Q: The target is a tetracycline repressor-like C-terminal domain-containing protein from Mycobacterium pseudoshottsii, possibly one domain of it, and the starting binder is a 77-residue minibinder. What kind of site is being bound?
Target sequence: MHHYYGTKQQLFAAAIQIPIDPTVVLEQIVETPVDELGLKLPSVLLPLWDSELGTGLVSTLRALMAGTESNLARSFLQEVVTSEVGSRVDSPTGTGRIRAQFVASQLLGVVMARHIVKIEPFASLPADQVAQAIAPTLQRHLTGELPEEIAS
Starting binder sequence: SRRVRRIRRRAERIARRFMRRLERLAEEADDDDDEGSALAGLSPSSLIAAYYFFLSFAIVILAIVDQLERRREEERA

The predicted pose of the binder on its target:
């Protein structure tokens, strides 16, 4: 439990070199008012995901979706949403988790349609145009009224 | 900032945990003599791209939850 664990974590982080600093993306999101996130999120993320990540991303997503026993997509969504934040189930959290799940599923669907299924003309639209088109829908998920069955 | 660093560390932890699971499944596919498996063919660059995707996605979800919880608490006060 001593230096070996710390060194292993440091080595793992160094071995996964990130060409774009995720702290910059995080700061942009945290500093953006909630009422503007519906546009800000796809405006930052879609160009990032269209970039050099796209080729490696497509291969990985296809592999995850090809397995019939692959609960990997489900496990990813559950682990991301319910792990550190969701483990506070005895805390009053309101609707933030379910709203984040609605937004995350829509963004994942956009990635799938543009890069894996390649639905035209949607896949060829510039990322900034797609972001503007879906922003009102994402904003409704973030700050709009939820059906009573979901909100309660 | 302190909030940014906290969210970043949580997202990195989630992304690393998921990547280790993906790597384990890819190793199991290589061991099954079926080299045609989609998981068996993942290159190092594809794994790096996957890590970055999972990291960015975790960051988005955690930041949204943090922002919505803060706004709700401010409205209650």
């Amino acid at each position: 439990m001593h230096h070996y664990y710390g060194t292993k974590q440091q080595l793992f982080a160094a071995a996964i070199q990130i060409p774009i600093d995720p702290t910059v993306v995080l700061e942009q999101i945290v500093e953006t008012p909630v009422d503007e996130l519906g546009l800000k999120l796809p405006s930052v993320l879609l160009p990032l995901w269209d970039s050099e990540l796209g080729t490696g991303l497509v291969s990985t997503l296809r592999a995850l979706m090809a397995g019939t026993e692959s609960n990997l997509a489900r496990s990813f969504l559950q682990e991301v949403v319910t792990s550190e934040v969701g483990s506070r189930v005895d805390s009053p959290t309101g609707t933030g988790r379910i709203r984040a799940q609605f937004v995350a599923s829509q963004l994942l669907g956009v990635v799938m349609a543009r890069h894996i299924v390649k639905i035209e003309p949607f896949a060829s639209l510039p990322a900034d145009q797609v972001a503007q088109a879906i922003a009102p829908t994402l904003q409704r998920h973030l700050t709009g009224e939820l059906p009573e069955e979901i909100a309660s | 900032s302190r909030r940014v660093r906290r969210i970043r560390r949580r997202a990195e932890r989630i992304a690393r945990r998921f990547m280790r699971r993906l790597e384990r499944l890819a190793e199991e596919a290589d061991d099954d003599d079926d080299e045609g498996s989609a998981l068996a063919g993942l290159s190092p660059s594809s794994l790096i791209a996957a890590y970055y995707f999972f990291l960015s996605f975790a960051i988005v979800i955690l930041a949204i939850v943090d922002q919505l919880e803060r706004r709700r608490e401010e409205e209650r006060a």

A: A mostly greasy, helical surface with a charged rim. Repressors of this family typically use the C-terminal domain to sense small molecules. Target residues Leu26, Leu41, Trp49, Leu57, Leu64, Phe76, Ala104 and Leu108 offer hydrophobic footing, while Asp35, Glu79, Glu84 and Arg88 supply charge. The binder lays two helices joined by a loop across it. Every structure and every effect on binding discussed here is computed; none is measured.

Q: Start with I7R, on the binder's helix 1. In the computational model, does it tighten or loosen the complex?

A: It loosens the complex greatly, so the template stays as it is. Ile7 packs against target Leu26. With Arg7 the model settles on no reliable binding arrangement, so there are no new contacts to read. A likely reason is that a long, charged side chain is a poor replacement for a greasy one against leucine.

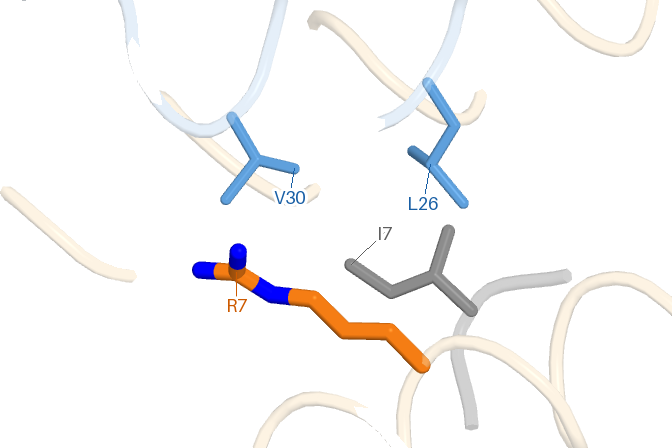
I7R, with the old side chain in gray, the new one in orange and target residues Leu26 and Val30 in blue, laid onto the earlier design's pose. These views use one predicted model apiece and draw its polar contacts as dashes; the description keeps to bonds found in a majority of the models.

Q: Next is Y51L, on helix 2. Does this substitution hurt or help predicted binding?

A: It hurts, and severely; the template is kept. This is harder to explain, because Tyr51 makes no steady contact with the target, and the mutant yields no trustworthy pose. Leucine keeps the greasiness but drops the aromatic ring and the hydroxyl, so one of those may matter indirectly.

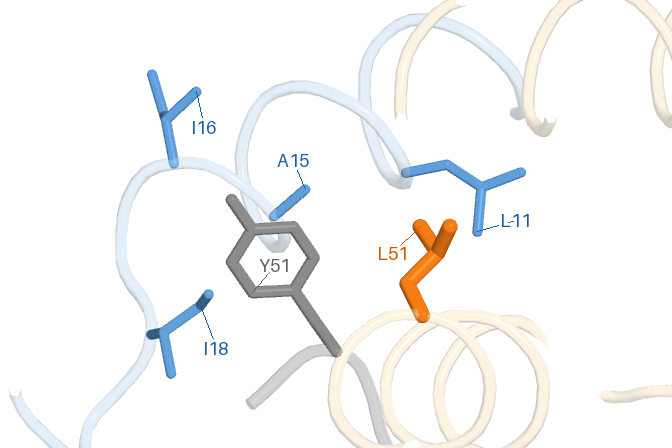
Y51L, shown with target residues Leu11, Ala15, Ile16 and Ile18.

Q: What is the expected binding outcome of I64R and Q67L together, both on helix 2?

A: Probably much diminished binding, and neither substitution is carried forward. Ile64 sits among target Leu41, Ala100, Val103 and Leu142. Gln67 packs on target Val30 and Val34, and its side chain hydrogen-bonds to the backbone of Ile29, Val30 and Thr32. The mutant has no dependable pose. Arginine puts charge into a greasy pocket and leucine cannot make Gln67's hydrogen bonds, so either change could plausibly do harm; the pair doesn't separate them.

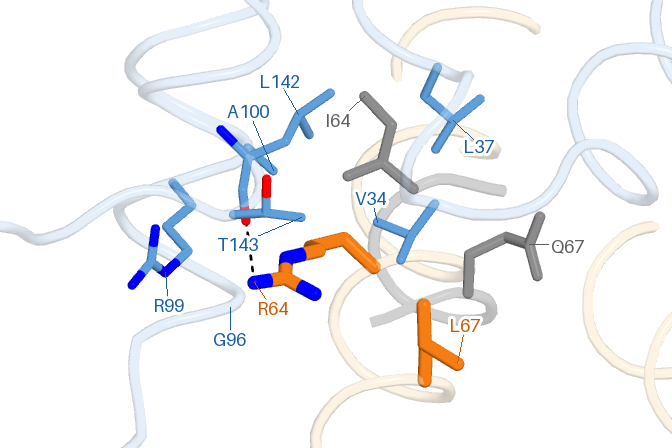
I64R and Q67L, with target residues Val34, Leu37, Gly96, Arg99, Ala100, Leu142 and Thr143.

Q: Back to position 51, this time with an acid. Is the Y51D variant predicted to be a stronger binder?

A: No, it's a weaker binder by prediction, though not as drastically as Y51L. The template holds. Asp51 gains a hydrogen bond to target Gln9, which Tyr51 lacks. Elsewhere, binder Ala49 loses target Leu53, Phe53 loses Trp49 and Ile64 loses Leu142. One new polar contact apparently doesn't make up for the missing tyrosine.

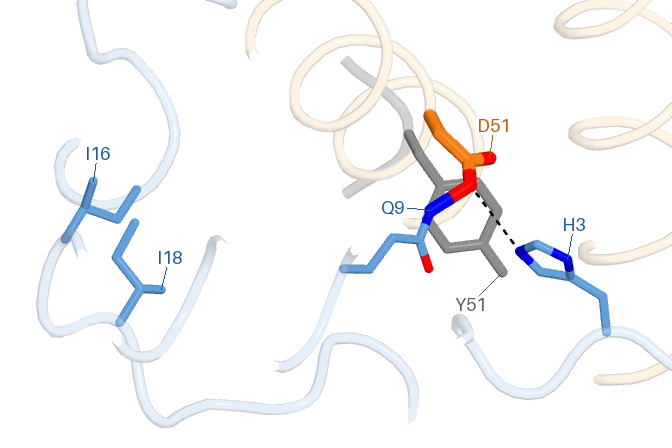
Y51D, with target residues His3, Gln9, Ile16 and Ile18.

Q: Does the F18W and L55I variant gain or lose predicted affinity compared with the template? Position 18 is on helix 1 and 55 on helix 2.

A: Neither; affinity is about conserved in the model, and the template stays. Phe18 packs on target Phe76. Trp18 still does, while adding Ser75 and Glu79, with a hydrogen bond to Glu79. Ile55 packs on target Pro22 just as Leu55 does. Both swaps keep the character of the side chain, which fits a level result, though binder Phe53 and Ala49 each lose a contact.

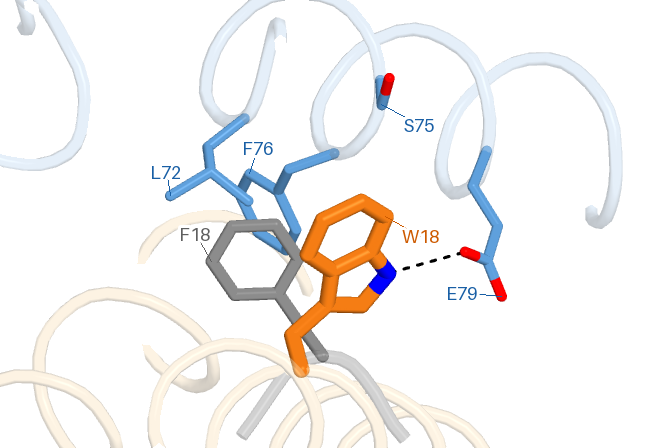
F18W, with target residues Leu72, Ser75, Phe76 and Glu79.

Q: If E69D were made on helix 2, would predicted binding suffer?

A: No, it would hold about steady, so there is no reason to replace the template. Glu69 has no steady target contact, and Asp69 only grazes target Val89. The charge is the same and the side chain merely shorter, so a small effect is unsurprising.

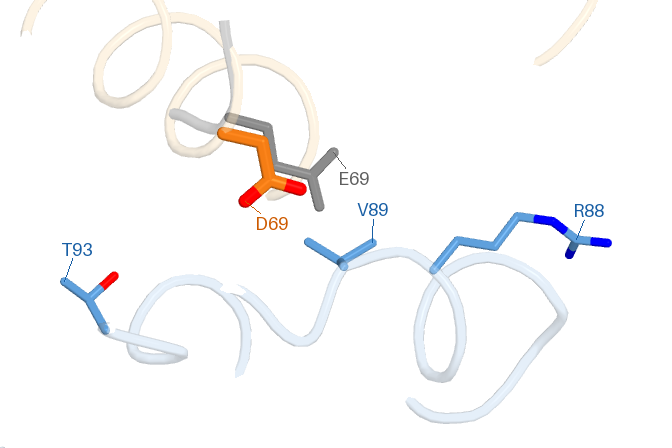
E69D, with target residues Arg88, Val89 and Thr93.

Q: Now L42E, in the loop, with S56V, on helix 2. Does the modelled complex tighten or loosen?

A: It loosens, and the template is retained. Leu42 lightly touches target Ser59, Thr60 and Ala63; Glu42 touches nothing steadily. Ser56 hydrogen-bonds to target Trp49, whereas Val56 packs on Pro22 instead. Valine cannot make that hydrogen bond and glutamate gives up a greasy contact, but the pair leaves the blame unassigned.

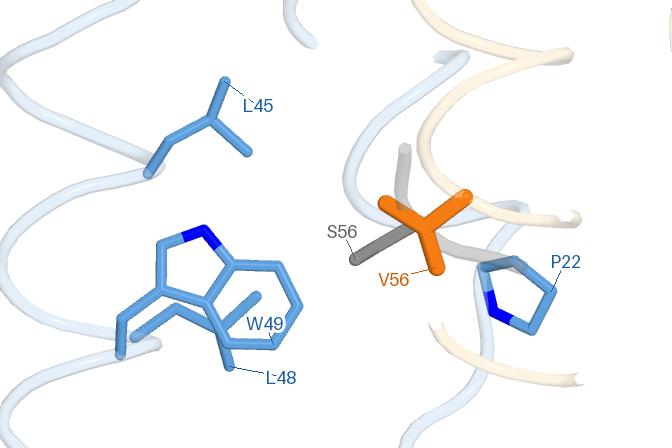
S56V, with target residues Pro22, Leu45, Leu48 and Trp49.

Q: Does Y51M hurt or help predicted binding?

A: It hurts badly, and the template survives again. As with leucine, the model finds no credible pose. Leucine, aspartate and methionine all lack tyrosine's ring and hydroxyl, and all three are predicted to bind worse. That suggests Tyr51 has a role its direct contacts don't reveal, perhaps in supporting the binder itself.

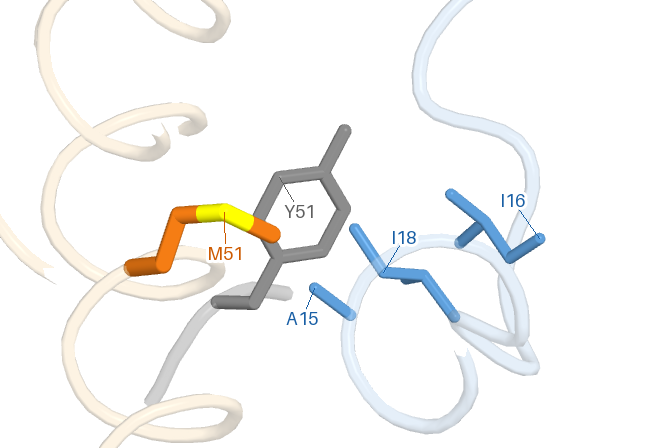
Y51M, with target residues Ala15, Ile16 and Ile18.

Q: What is the expected binding outcome of S46Q with L62W, both on helix 2?

A: Probably diminished binding, so the template carries on. Position 46 bonds to target Thr60 through the binder's own backbone, and that survives the change to glutamine. Trp62 covers more than Leu62 did, reaching target Ser83 and Glu84 as well as Val85, and binder Glu69 gains a salt bridge with Arg88. The contacts therefore don't explain the decline; more contact is not always better.

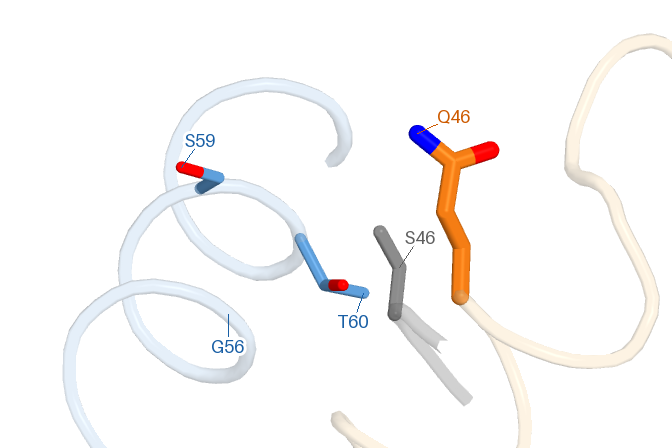
S46Q, with target residues Gly56, Ser59 and Thr60.

Q: D32R falls in a run of five aspartates near the end of helix 1. Is it predicted to be a stronger binder?

A: Yes, stronger, and Arg32 becomes part of the template. Neither Asp32 nor Arg32 steadily touches the target. Elsewhere, binder Ile14 gains target Phe76, Phe54 gains Leu64 and Leu62 gains Val80, while Leu25, Ala49 and Phe53 each lose a contact. The contacts don't settle the cause, but breaking up a cluster of negative charge may ease repulsion within the binder.

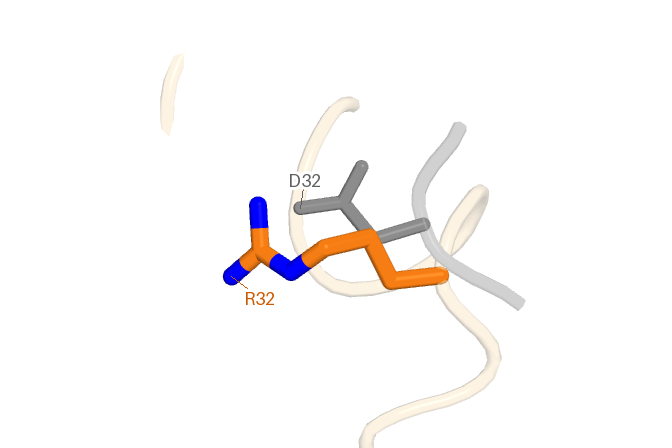
D32R, at a position with no target residue close enough to be drawn.

Q: On that updated template, does R10K with F57Y gain or lose predicted affinity?

A: It gains affinity, and both substitutions join the template. Arg10 packs on target Glu84 and forms a salt bridge with it; Lys10 still packs there but hydrogen-bonds to Glu84's backbone. Phe57 packs on target Trp49, Phe76, Ala104 and Leu108. Tyr57 keeps Ala104 and Leu108, swaps the other two for Leu77, and hydrogen-bonds to Ala104's backbone. Tyrosine's hydroxyl adds polarity while keeping the ring, which may help, but the two changes are never tested apart.

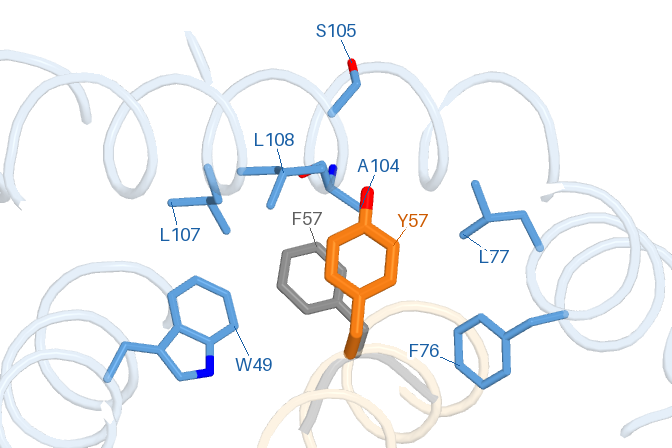
F57Y, with target residues Trp49, Phe76, Leu77, Ala104, Ser105, Leu107 and Leu108.

Q: If A38P in the loop and F53L on helix 2 were made together, would predicted binding suffer?

A: Yes, binding would suffer, and the template is unchanged. Pro38 keeps Ala38's contact with target Ala63 and adds Ala66. Phe53 packs on target Trp49, Leu57, Leu61 and Leu108; Leu53 loses Leu108 and picks up Thr60. Binder Ser56 also loses its hydrogen bond to Trp49. Losing an aromatic ring is one plausible cost, though this pair alone can't prove it.

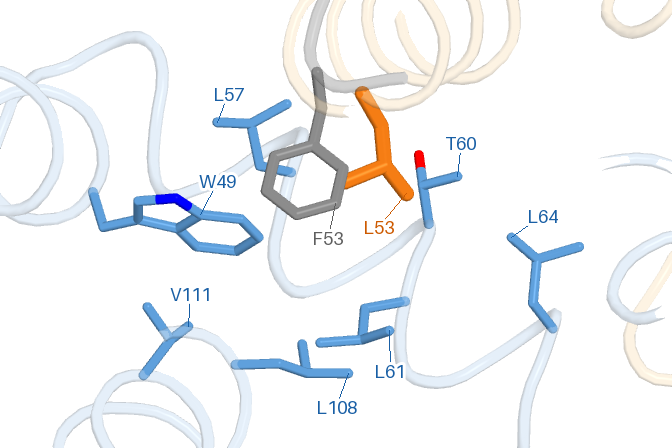
F53L, with target residues Trp49, Leu57, Thr60, Leu61, Leu64, Leu108 and Val111.

Q: F53L again, now with S56I. Does the modelled complex tighten or loosen?

A: Neither; it is about unchanged, and the template stays. Leu53 makes the same exchange of Leu108 for Thr60. Ser56 packs on target Pro22 and hydrogen-bonds to Trp49; Ile56 gives up the bond but packs on Pro22 and Val25. Tyr57 loses its hydrogen bond to Ala104's backbone. The greasier Ile56 may offset some losses.

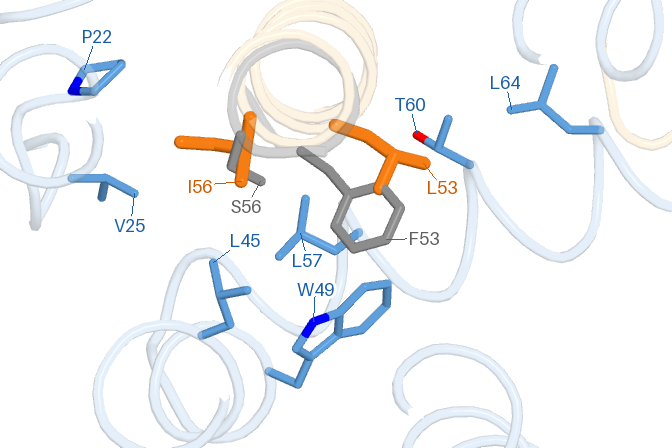
F53L and S56I, with target residues Pro22, Val25, Leu45, Trp49, Leu57, Thr60 and Leu64.

Q: Does F18Y hurt or help predicted binding?

A: It hurts, so Phe18 remains in the template. Phe18 packs on target Leu64, Leu72 and Phe76. Tyr18 loses Leu64 but reaches Ser75 and Glu79, hydrogen-bonding to Glu79 and to Ser75's backbone. Meanwhile binder Arg17 loses its packing on Glu79, and Tyr57 loses its bond to Ala104. The new polar contacts seem not to repay what is given up.

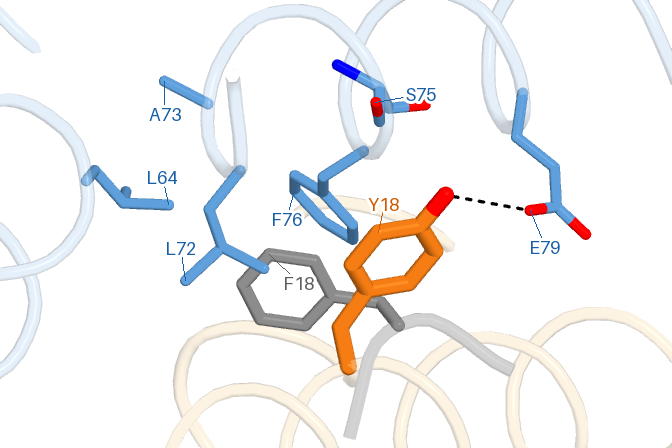
F18Y, with target residues Leu64, Leu72, Ala73, Ser75, Phe76 and Glu79.

Q: What is the expected binding outcome of F53L on its own?

A: Probably much diminished binding, and the template keeps Phe53. Leu53 holds on to target Trp49 and Leu61 and gains Thr60, but loses Leu57 and Leu108. Lys10 also loses its hydrogen bond to Glu84's backbone. The smaller, non-aromatic side chain probably fills this greasy spot less well. Since F53L with S56I holds level, Ile56 appears to compensate in that setting.

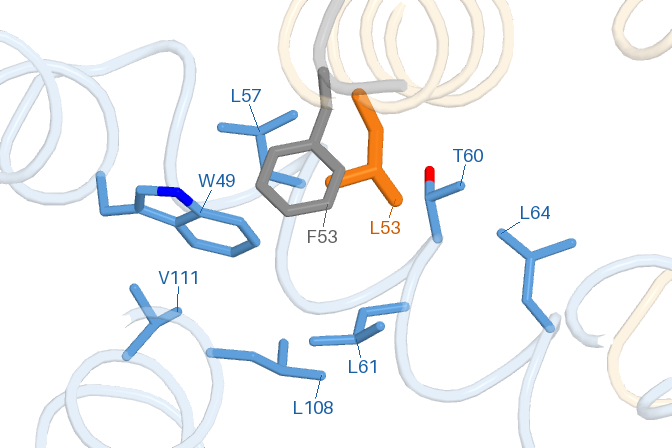
F53L alone, with target residues Trp49, Leu57, Thr60, Leu61, Leu64, Leu108 and Val111.

Q: Is I48D, on helix 2, predicted to be a stronger binder?

A: No, it binds about as well, and the template is kept. Ile48 packs on target Pro19; Asp48 instead hydrogen-bonds to Gln9. A greasy contact is traded for a polar one, which may roughly balance.

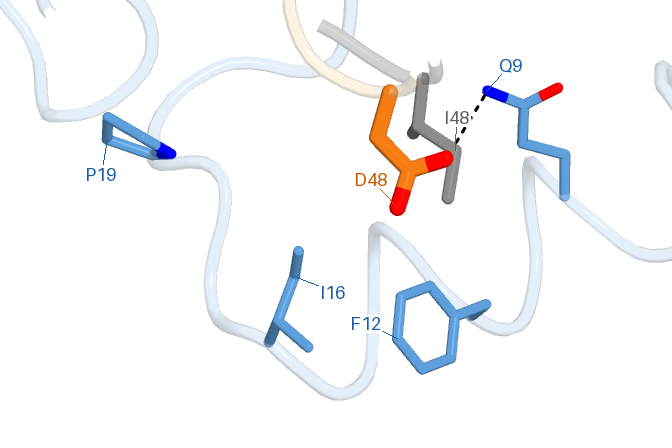
I48D, with target residues Gln9, Phe12, Ile16 and Pro19.

Q: Does R21E, on helix 1, gain or lose predicted affinity against the template?

A: Neither; affinity is about conserved, and Arg21 stays. Both side chains pack on target Leu72. Reversing the charge matters little here, perhaps because neither residue pairs with a charged target partner.

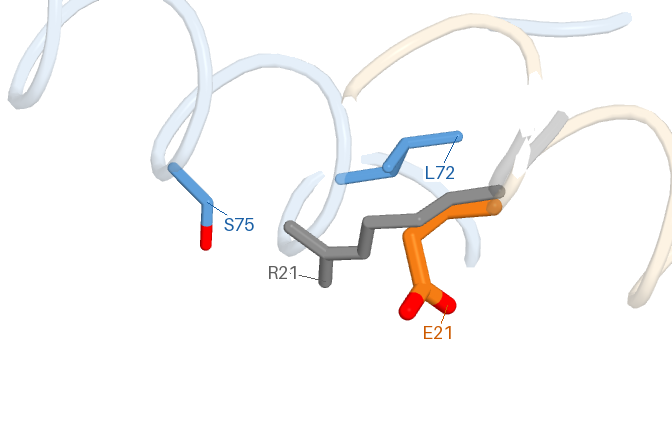
R21E, with target residues Leu72 and Ser75.

Q: If V65I were made on helix 2, would predicted binding suffer?

A: No, it would hold about steady, and the template is retained. Val65 packs on target Val85 and Arg97; Ile65 keeps Arg97 but not Val85, while binder Ile61 gains Val81. The two side chains are so alike that little change is reasonable.

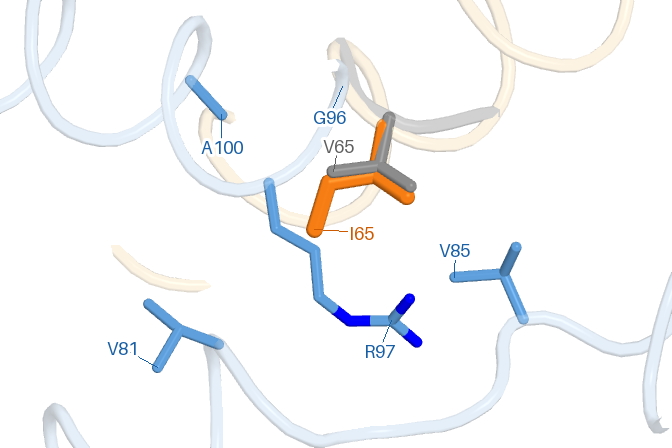
V65I, with target residues Val81, Val85, Gly96, Arg97 and Ala100.

Q: Which design is best overall, and how does it compare with the start?

A: The best is the template carrying D32R, R10K and F57Y. It is predicted to bind far better than the starting design, with a confident modelled interface.
Best binder sequence: SRRVRRIRRKAERIARRFMRRLERLAEEADDRDDEGSALAGLSPSSLIAAYYFFLSYAIVILAIVDQLERRREEERA

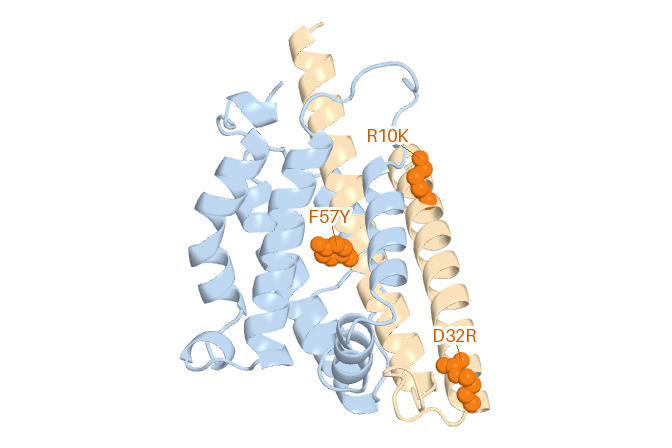
The whole final complex, target pale blue and binder pale orange, with the side chains that differ from the start as orange spheres.

Q: So what does this target want from a binder?

A: The predictions favor a greasy core with selective polar contacts. On helix 1, position 7 needs a hydrophobic side chain against target Leu26, not arginine. Position 18 favors phenylalanine against Leu64, Leu72 and Phe76; tyrosine is predicted to cost binding, while tryptophan holds level alongside L55I.

On helix 2, Phe53 is best kept aromatic, since leucine alone is costly, although Ile56 seems to compensate. Ile64 fills a greasy pocket and Gln67 hydrogen-bonds to the target's backbone; changing both together is ruinous, so keeping both is prudent. Tyr57 combines packing with a hydrogen bond to Ala104's backbone, and Lys10 bonds to Glu84's, but their benefit is known only as a pair. Tyr51 should stay, even though its role is unexplained.

At the rim, the final model pairs binder Arg17 with target Glu79, Arg71 with Asp35, and Glu73 with Arg88, so matching opposite charges there is sensible, if untested by substitution. Away from the contacts, relieving the aspartate run at position 32 is favored. Positions 21, 48, 65 and 69 tolerate the changes tried. What to avoid is charge in the greasy core, loss of key aromatic rings, and the assumption that an extra contact or hydrogen bond must strengthen binding.